# Antibody variants against a Cro/CI family regulator

The target is a Cro/CI family transcriptional regulator from Pseudomonadaceae. Its binding site is mostly helical and rich in charged and polar side chains.

Target sequence: MQSCAIGERLREERERFGWNQEELGQLGGVNRNTQGKYEKGDRSPDAAYLAALAEKGVDVLYVLTGERKPQAPGDISAEETQLVTRYRRMSAEARVTIDSVSEALASFNK

Starting antibody Fv: VH: EVTLKESGPALVKPTQTLTLTCTFSGFSLTDIRIKVGWIRQPPGKALEWLANINHEDKKFYNPSLKNRLTISKDTSKNQVVLTMTNMDPVDTATYYCARVTSRGLDVWGQGTMVTVSS VL: DIQMTQSPSSLSASVGDRVTITCLASEDGYKDLAWYQQKPGKAPKLLIYAASKLQSGVPSRFSGSGSGTDYTLTISSLQPEDFATYYCQQYDTNVLTFGGGTKVEIK

Backbone model:
Amino acid sequence: MQSCAIGERLREERERFGWNQEELGQLGGVNRNTQGKYEKGDRSPDAAYLAALAEKGVDVLYVLTGERKPQAPGDISAEETQLVTRYRRMSAEARVTIDSVSEALASFNK
Amino acid sequence: EVTLKESGPALVKPTQTLTLTCTFSGFSLTDIRIKVGWIRQPPGKALEWLANINHEDKKFYNPSLKNRLTISKDTSKNQVVLTMTNMDPVDTATYYCARVTSRGLDVWGQGTMVTVSS
Amino acid sequence: DIQMTQSPSSLSASVGDRVTITCLASEDGYKDLAWYQQKPGKAPKLLIYAASKLQSGVPSRFSGSGSGTDYTLTISSLQPEDFATYYCQQYDTNVLTFGGGTKVEIK
């Protein structure tokens, strides 16, 4: 894990929420100088700090790994949501038909 | 479009209390990313920050003036109010309100000149 | 509080000159620093935020740089409309502070 990369993503999240370093530090239980050292990568945040930030909506997985958590099915459109909803209402037999048709149509576009 | 406009008296006598209202549009103080702040500038002098207020009614004051300043908001009216007690001729200045974000003070009002004299 | 010391307090330059304005913070500002332009009788206008990021609508001849305590505003080729006073300002703490300003006069 790269402390500089963690620090940069922590600053990115702070700016997304409109906080200054003193404010974010206070939310995480640290002073401004410690917050600044976290963002520079001179010091690594601990688990208690990150847990406090997560409670405020900070994407701590992104801060640690660089990968945004997938929004729960929210990466799918309203149209896709309706399709899933209809599928879940179908009988097992109807689902088999939809699986076959959708696979065929998807292969057609390749 | 984001706008802010200051209103209040142009003339205040020494020892009186100044009340200034900032009326804004194009954003809301329900936004967790936004504060509204007050800044003043005496004629020919540098900018001086006075106070900020955020969506949770958390208030931030210039420590040298903290005993004299009160900031409040009315979110439903898109207004922020600054009160400054015990005005003195040295407090003669243009008073600005501004939107405060992660970019600093990104939008300013036009300012209102307040003169403190007998 | 972070104290901001801005220099020079004034300067004169010709159209086309490269102009550099310096701002020193009394402690590390972690690049939460903005630059404003103020023309006579007008409100300040944000030019640069986060030490180096250009605000929308600001000409590309304006640039900011720096980190730690030392920050710089540069105008790469001074134009007649750039006659103004420039302020730096830190917003890393809950107490916002401005530099004393630099008045740029065109010869």
């Amino acid at each position: 894990m790269q402390s500089c990369a963690i620090g940069e993503r922590l600053r990115e999240e702070r700016e997304r929420f409109g906080w200054n370093q003193e404010e974010l530090g206070q939310l995480g239980g640290v002073n401004r100088n410690t917050q600044g050292k976290y963002e520079k990568g001179d010091r690594s945040p601990d688990a208690a700090y990150l847990a406090a930030l997560a409670e405020k909506g900070v994407d701590v997985l992104y801060v640690l790994t660089g990968e945004r958590k997938p929004q729960a099915p929210g990466d799918i459109s309203a149209e896709e949501t309706q399709l899933v909803t209809r599928y879940r209402r179908m009988s097992a037999e109807a689902r088999v038909t939809i699986d076959s048709v959708s696979e065929a149509l998807a292969s057609f576009n390749k | 479009e984001v706008t802010l406009k200051e209103s209040g008296p142009a003339l205040v006598k020494p020892t009186q209390t100044l009340t200034l209202t900032c009326t804004f549009s194009g954003f809301s103080l329900t936004d967790i990313r936004i504060k509204v702040g007050w800044i003043r500038q005496p004629p020919g002098k540098a900018l001086e920050w006075l106070a900020n207020i955020n969506h949770e009614d958390k208030k931030f004051y210039n420590p040298s003036l903290k005993n004299r300043l009160t900031i409040s908001k009315d979110t439903s009216k898109n207004q922020v109010v600054l009160t400054m007690t015990n005005m003195d001729p040295v407090d003669t200045a243009t008073y600005y309100c501004a939107r405060v974000t992660s970019r600093g003070l990104d939008v300013w009002g036009q300012g209102t000149m307040v003169t403190v004299s007998s | 509080d972070i104290q901001m010391t801005q220099s020079p307090s004034s300067l004169s330059a010709s159209v086309g000159d490269r102009v550099t304005i310096t701002c020193l913070a009394s402690e590390d500002g972690y690049k939460d620093l903005a630059w404003y332009q103020q023309k006579p009788g007008k409100a300040p206008k944000l030019l640069i935020y986060a030490a180096s990021k250009l605000q929308s609508g600001v000409p590309s001849r304006f640039s900011g740089s720096g980190s730690g305590t030392d920050y710089t505003l540069t105008i790469s080729s001074l134009q007649p409309e750039d006659f103004a006073t420039y302020y730096c300002q830190q917003y890393d703490t809950n107490v916002l502070t401005f530099g004393g300003g630099t008045k740029v006069e065109i010869k």

HC and LC mark the antibody's heavy and light chains, each numbered sequentially. All structures and outcomes here come from computation, not experiment.

## LC T93D

Is the LC T93D candidate predicted to bind less or more avidly than the running best, the starting design?

Result: Far less avidly. In CDR-L3, LC Thr93 rests against target Arg32 and hydrogen-bonds through its backbone to target Asn20. The aspartate candidate cannot be placed reliably, so its contacts are unknown.

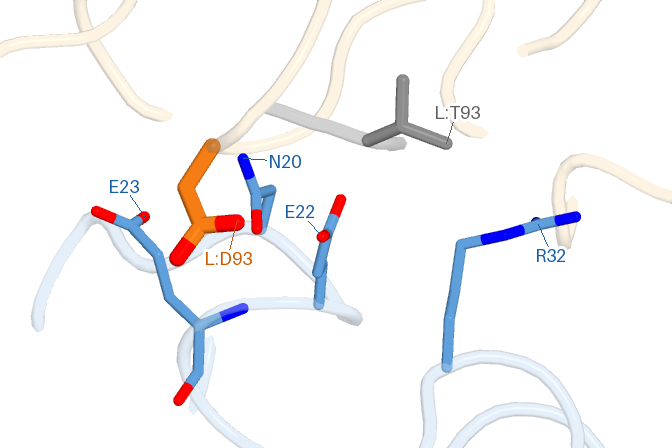
LC T93D near target Asn20, Glu22 and Arg32, with the old side chain gray, the new orange and target residues blue. Dashes in these pictures mark polar contacts in a single prediction; only those that persist from model to model count as bonds in the text.

## LC T93K

Would swapping the running best for LC T93K improve predicted binding?

Result: No, a large setback. Lysine also yields no dependable pose. Since both charges fail, this spot beside target Asn20 and Arg32 may prefer a small, neutral residue.

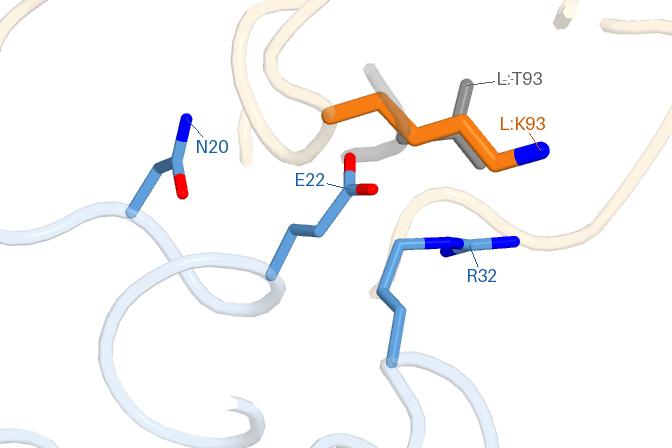
LC T93K with target Asn20, Glu22 and Arg32.

## LC Y30D and T93S

If we introduce LC Y30D and T93S, should we expect improvement?

Result: No, expect a decline. In CDR-L1, LC Tyr30 lies against target Gln21, Gly36 and Lys40 and hydrogen-bonds to target Asn33. Losing the ring may be costly, but the new pose is uncertain and the substitutions come together.

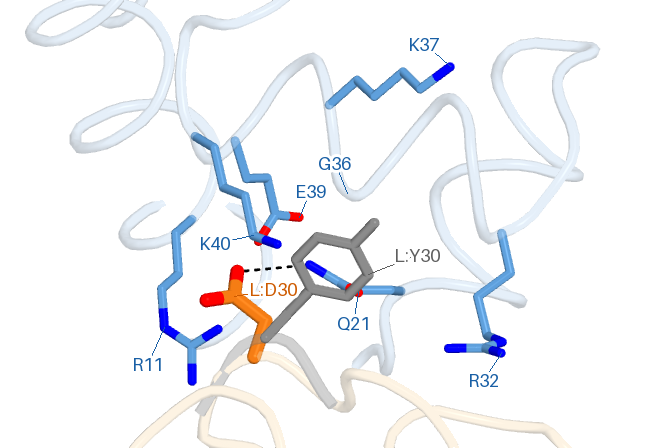
LC Y30D with target Gln21, Gly36 and Lys40.

## LC N94L

In which direction does LC N94L push predicted binding?

Result: Nowhere; it stays about level. Leucine gives up a CDR-L3 hydrogen bond to target Asn20, keeps the contacts with target Glu22 and adds packing against target Glu23. Nearby, packing on target Arg32 grows while a backbone bond to target Gln21 disappears. These changes may cancel, and LC Asn94 stays.

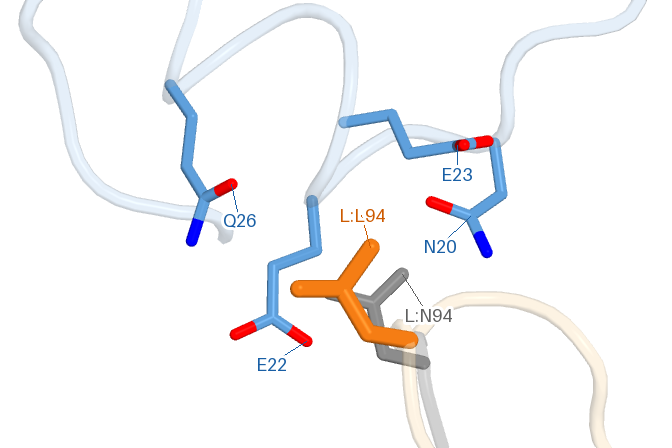
LC N94L with target Asn20, Glu22 and Glu23.

## LC D92E

Is modelled binding better after LC D92E, or not?

Result: It is worse. In CDR-L3, LC Asp92 forms a salt bridge with target Arg32 and pairs with the backbone of target Gln21 and Glu22. Glutamate keeps the charge but gives no reliable pose, suggesting that its extra length fits poorly.

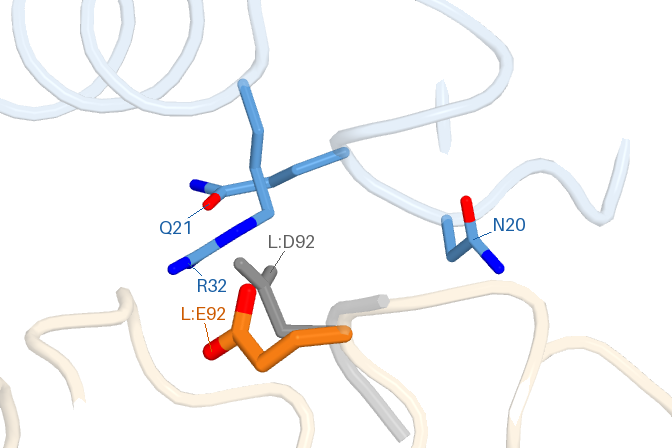
LC D92E with target Asn20, Gln21 and Arg32.

## LC E27W and D92N

Which prediction fits LC E27W with D92N: better, worse or tie?

Result: Better. Both positions surrender salt bridges to target Arg32. LC Trp27, in CDR-L1, only grazes it, while LC Asn92 hydrogen-bonds to and packs against target Gln21 and Arg32. HC Lys35 also gains a bond to the backbone of target Gly18. An amide both donates and accepts hydrogen bonds, which may suit this spot, but neither substitution is isolated. Both enter the running best.

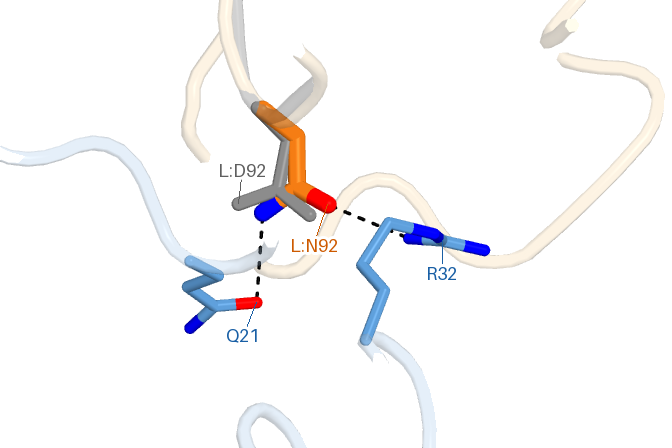
LC D92N with target Gln21 and Arg32.

## LC Y30N and T93S

Is the candidate with LC Y30N and T93S expected to bind less or more avidly than the running best?

Result: Less avidly. LC Asn30 hydrogen-bonds to target Gln21 but lacks tyrosine's reach to target Asn33, Gly36 and Lys40. LC Ser93 keeps threonine's contacts, while LC Asp28 and Asn92 lose some contact with target Arg32. The missing ring seems the likelier cause.

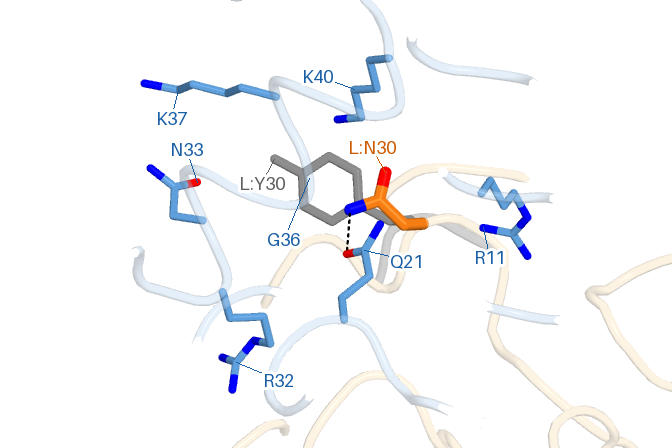
LC Y30N with target Gln21, Asn33, Gly36 and Lys40.

## LC T93S

Would adopting LC T93S alone improve predicted binding?

Result: No, it is a lateral change. Serine keeps the backbone bond to target Asn20 but no longer leans on target Arg32. The tie points to LC Y30N as the previous candidate's problem. The running best is unchanged.

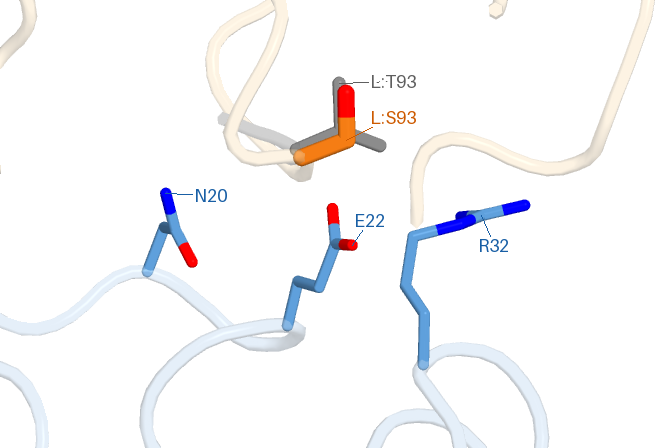
LC T93S with target Asn20, Glu22 and Arg32.

## LC N92T

If we introduce LC N92T, should we expect the binder to improve?

Result: No, expect a decline. Threonine retains backbone pairing and packing but loses the side-chain hydrogen bonds to target Gln21 and Arg32, perhaps because its hydroxyl cannot reach them. HC Lys35 also lets go of target Gly18, and HC Phe60 of target Glu23.

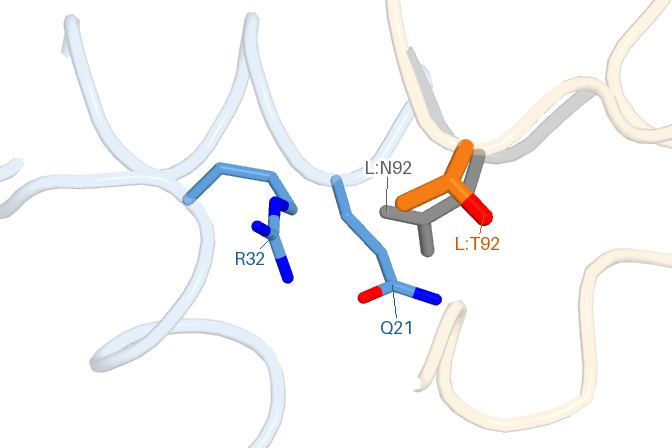
LC N92T with target Gln21 and Arg32.

## LC N92R

In which direction does LC N92R push computed binding?

Result: Steeply downward. No trustworthy pose emerges. Replacing the compact amide with a long, positive side chain plausibly crowds target Gln21 and repels target Arg32.

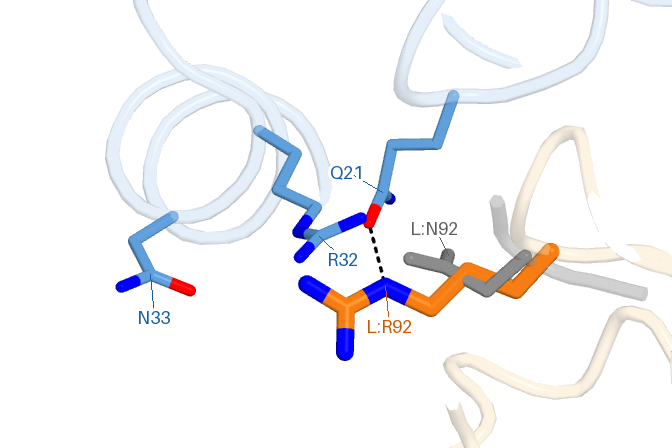
LC N92R with target Gln21, Arg32 and Asn33.

## LC Y30F

Is predicted binding better after LC Y30F, or not?

Result: Not better; essentially unchanged. Phenylalanine loses contact with target Asn33 but still covers target Gln21, Gly36 and Lys40. The ring apparently matters more than the hydroxyl. LC Tyr30 stays.

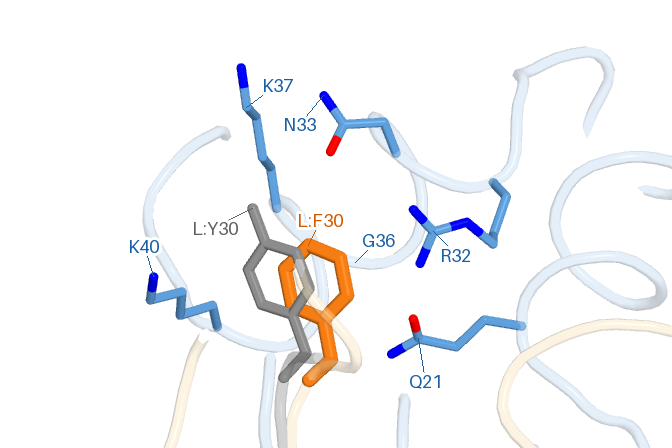
LC Y30F with target Gln21, Asn33, Gly36 and Lys40.

## LC G29V

Should the prediction for LC G29V be tagged better, worse or tie?

Result: Better. In CDR-L1, LC Gly29 has no lasting target contact, and valine merely brushes target Arg32, so contacts do not explain the gain. Valine might steady the loop by restricting its backbone. It joins the running best.

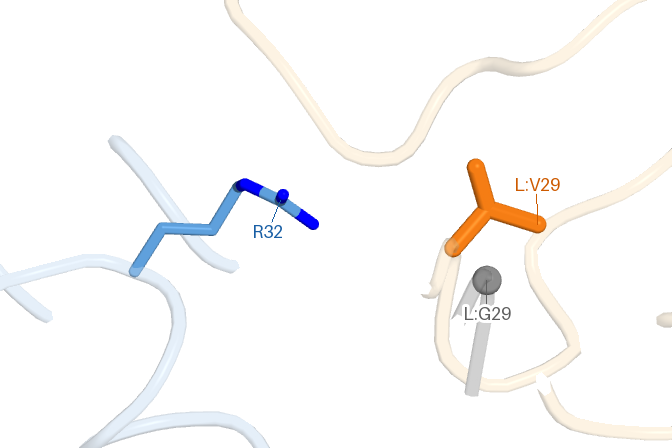
LC G29V with target Arg32.

## HC R33Y

Is the HC R33Y candidate predicted to bind less or more avidly than the running best?

Result: Less avidly. In CDR-H1, HC Arg33 sits against target Arg16. Tyrosine keeps that contact and adds target Phe17, but LC Asn92 loses its backbone bond to target Glu22. The ring may shift the antibody at the expense of CDR-L3.

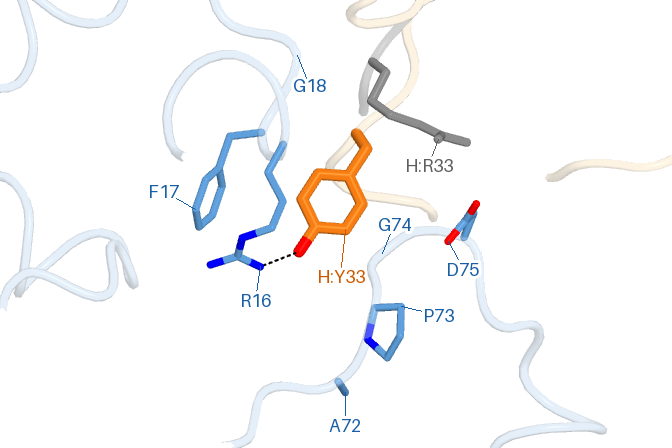
HC R33Y with target Arg16, Phe17 and Gly18.

## LC D32E and Y91A

Would swapping in LC D32E and Y91A improve modelled binding?

Result: No, a large setback. In CDR-L1, LC Asp32 forms salt bridges with target Arg11 and Arg14. Glutamate keeps only the latter and meets target Gln21, against which LC Asn92 stops packing. LC position 91 hardly reaches target Asn20 either way, though its ring might support CDR-L3. Either substitution could be responsible.

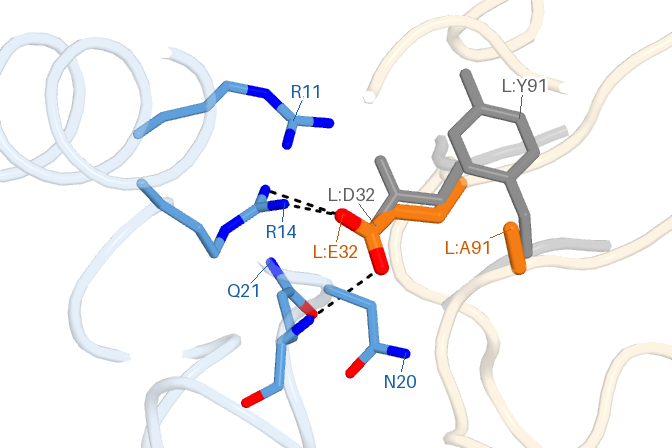
LC D32E and Y91A with target Arg11, Arg14, Asn20 and Gln21.

## LC D32T

If we introduce LC D32T, should we expect improvement?

Result: No, expect a steep decline. Neutral threonine loses both salt bridges and finds no stable replacement contact, suggesting that this basic patch needs a well-placed carboxylate.

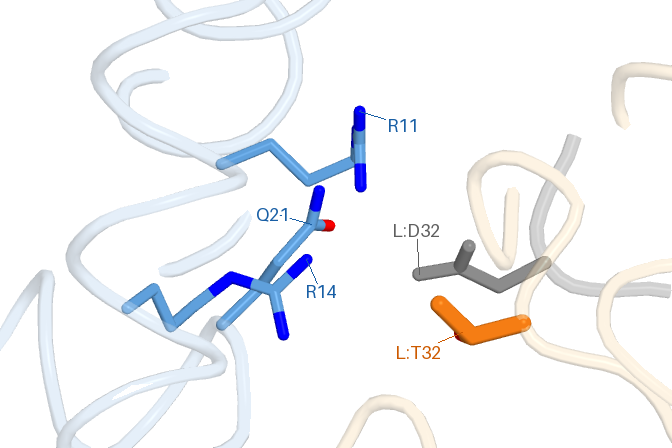
LC D32T with target Arg11, Arg14 and Gln21.

## LC N92E

Which way does LC N92E push predicted binding?

Result: Far downward. Glutamate again leaves the pose unresolved. It is probably too long to reproduce asparagine's bonds to target Gln21 and Arg32, and its carboxylate cannot donate a hydrogen bond.

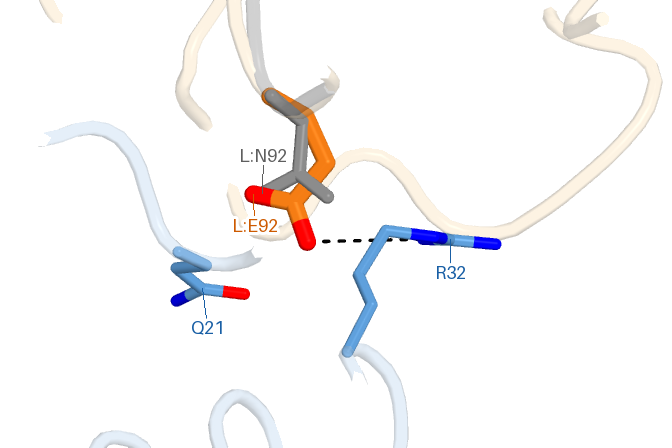
LC N92E with target Gln21 and Arg32.

## LC T93S in the Val29 background

Is computed binding better after LC T93S, now that LC Val29 is present?

Result: Better, yes. Serine keeps the backbone bond to target Asn20 and drops the packing against target Arg32, while LC Asp32 loses its salt bridge to target Arg14. These losses do not explain the gain, and the earlier tie suggests a dependence on context. Serine is carried forward.

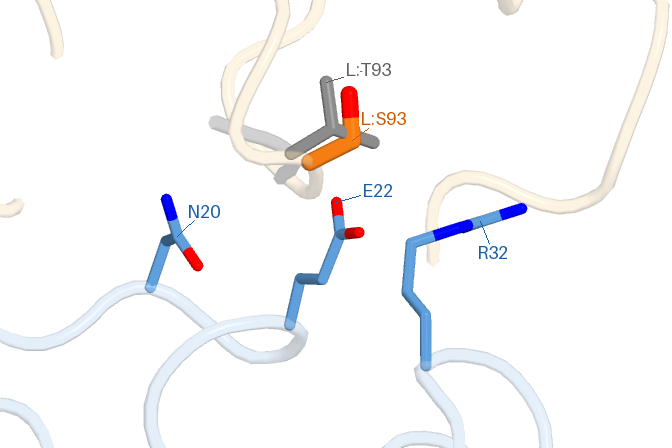
LC T93S with target Asn20, Glu22 and Arg32.

## The overall best

The best design carries LC E27W, G29V, D92N and T93S. Its predicted binding is far better than the starting design's, with moderate confidence in the modelled interface.

Final sequence: VH: EVTLKESGPALVKPTQTLTLTCTFSGFSLTDIRIKVGWIRQPPGKALEWLANINHEDKKFYNPSLKNRLTISKDTSKNQVVLTMTNMDPVDTATYYCARVTSRGLDVWGQGTMVTVSS VL: DIQMTQSPSSLSASVGDRVTITCLASWDVYKDLAWYQQKPGKAPKLLIYAASKLQSGVPSRFSGSGSGTDYTLTISSLQPEDFATYYCQQYNSNVLTFGGGTKVEIK

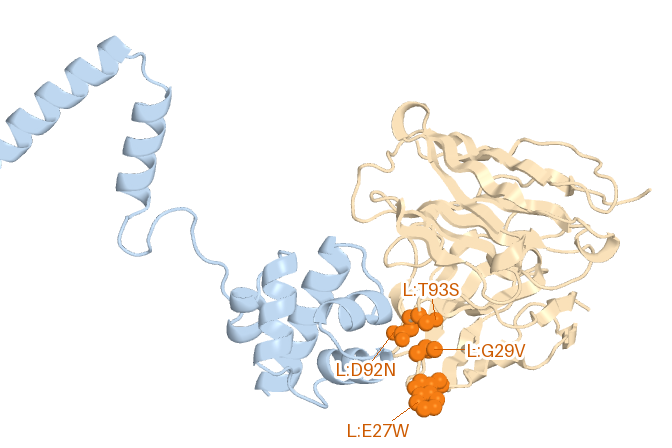
The final complex, with the target pale blue, the binder pale orange and side chains that differ from the start as orange spheres.

## What this target wants

The predictions favor a CDR-L3 whose backbone bonds to target Asn20, Gln21 and Glu22. At LC 92 they favor asparagine, whose amide engages target Gln21 and Arg32, over threonine and especially over long, charged residues. LC 93 does best small and neutral, while LC 94 accepts asparagine or leucine.

In CDR-L1, they favor an aromatic ring at LC 30 against target Gly36 and Lys40, aspartate at LC 32 facing target Arg11, and valine over glycine at LC 29. The separate contribution of LC Trp27 is unknown.

The heavy chain completes the modelled interface, with HC Ile32 against target Phe17, HC Arg33 against target Arg16, and HC Lys35 and Lys58 pairing with target Glu23. The predictions argue against tyrosine at HC 33, a charge at LC 93, a small polar residue at LC 30 and removing the carboxylate at LC 32.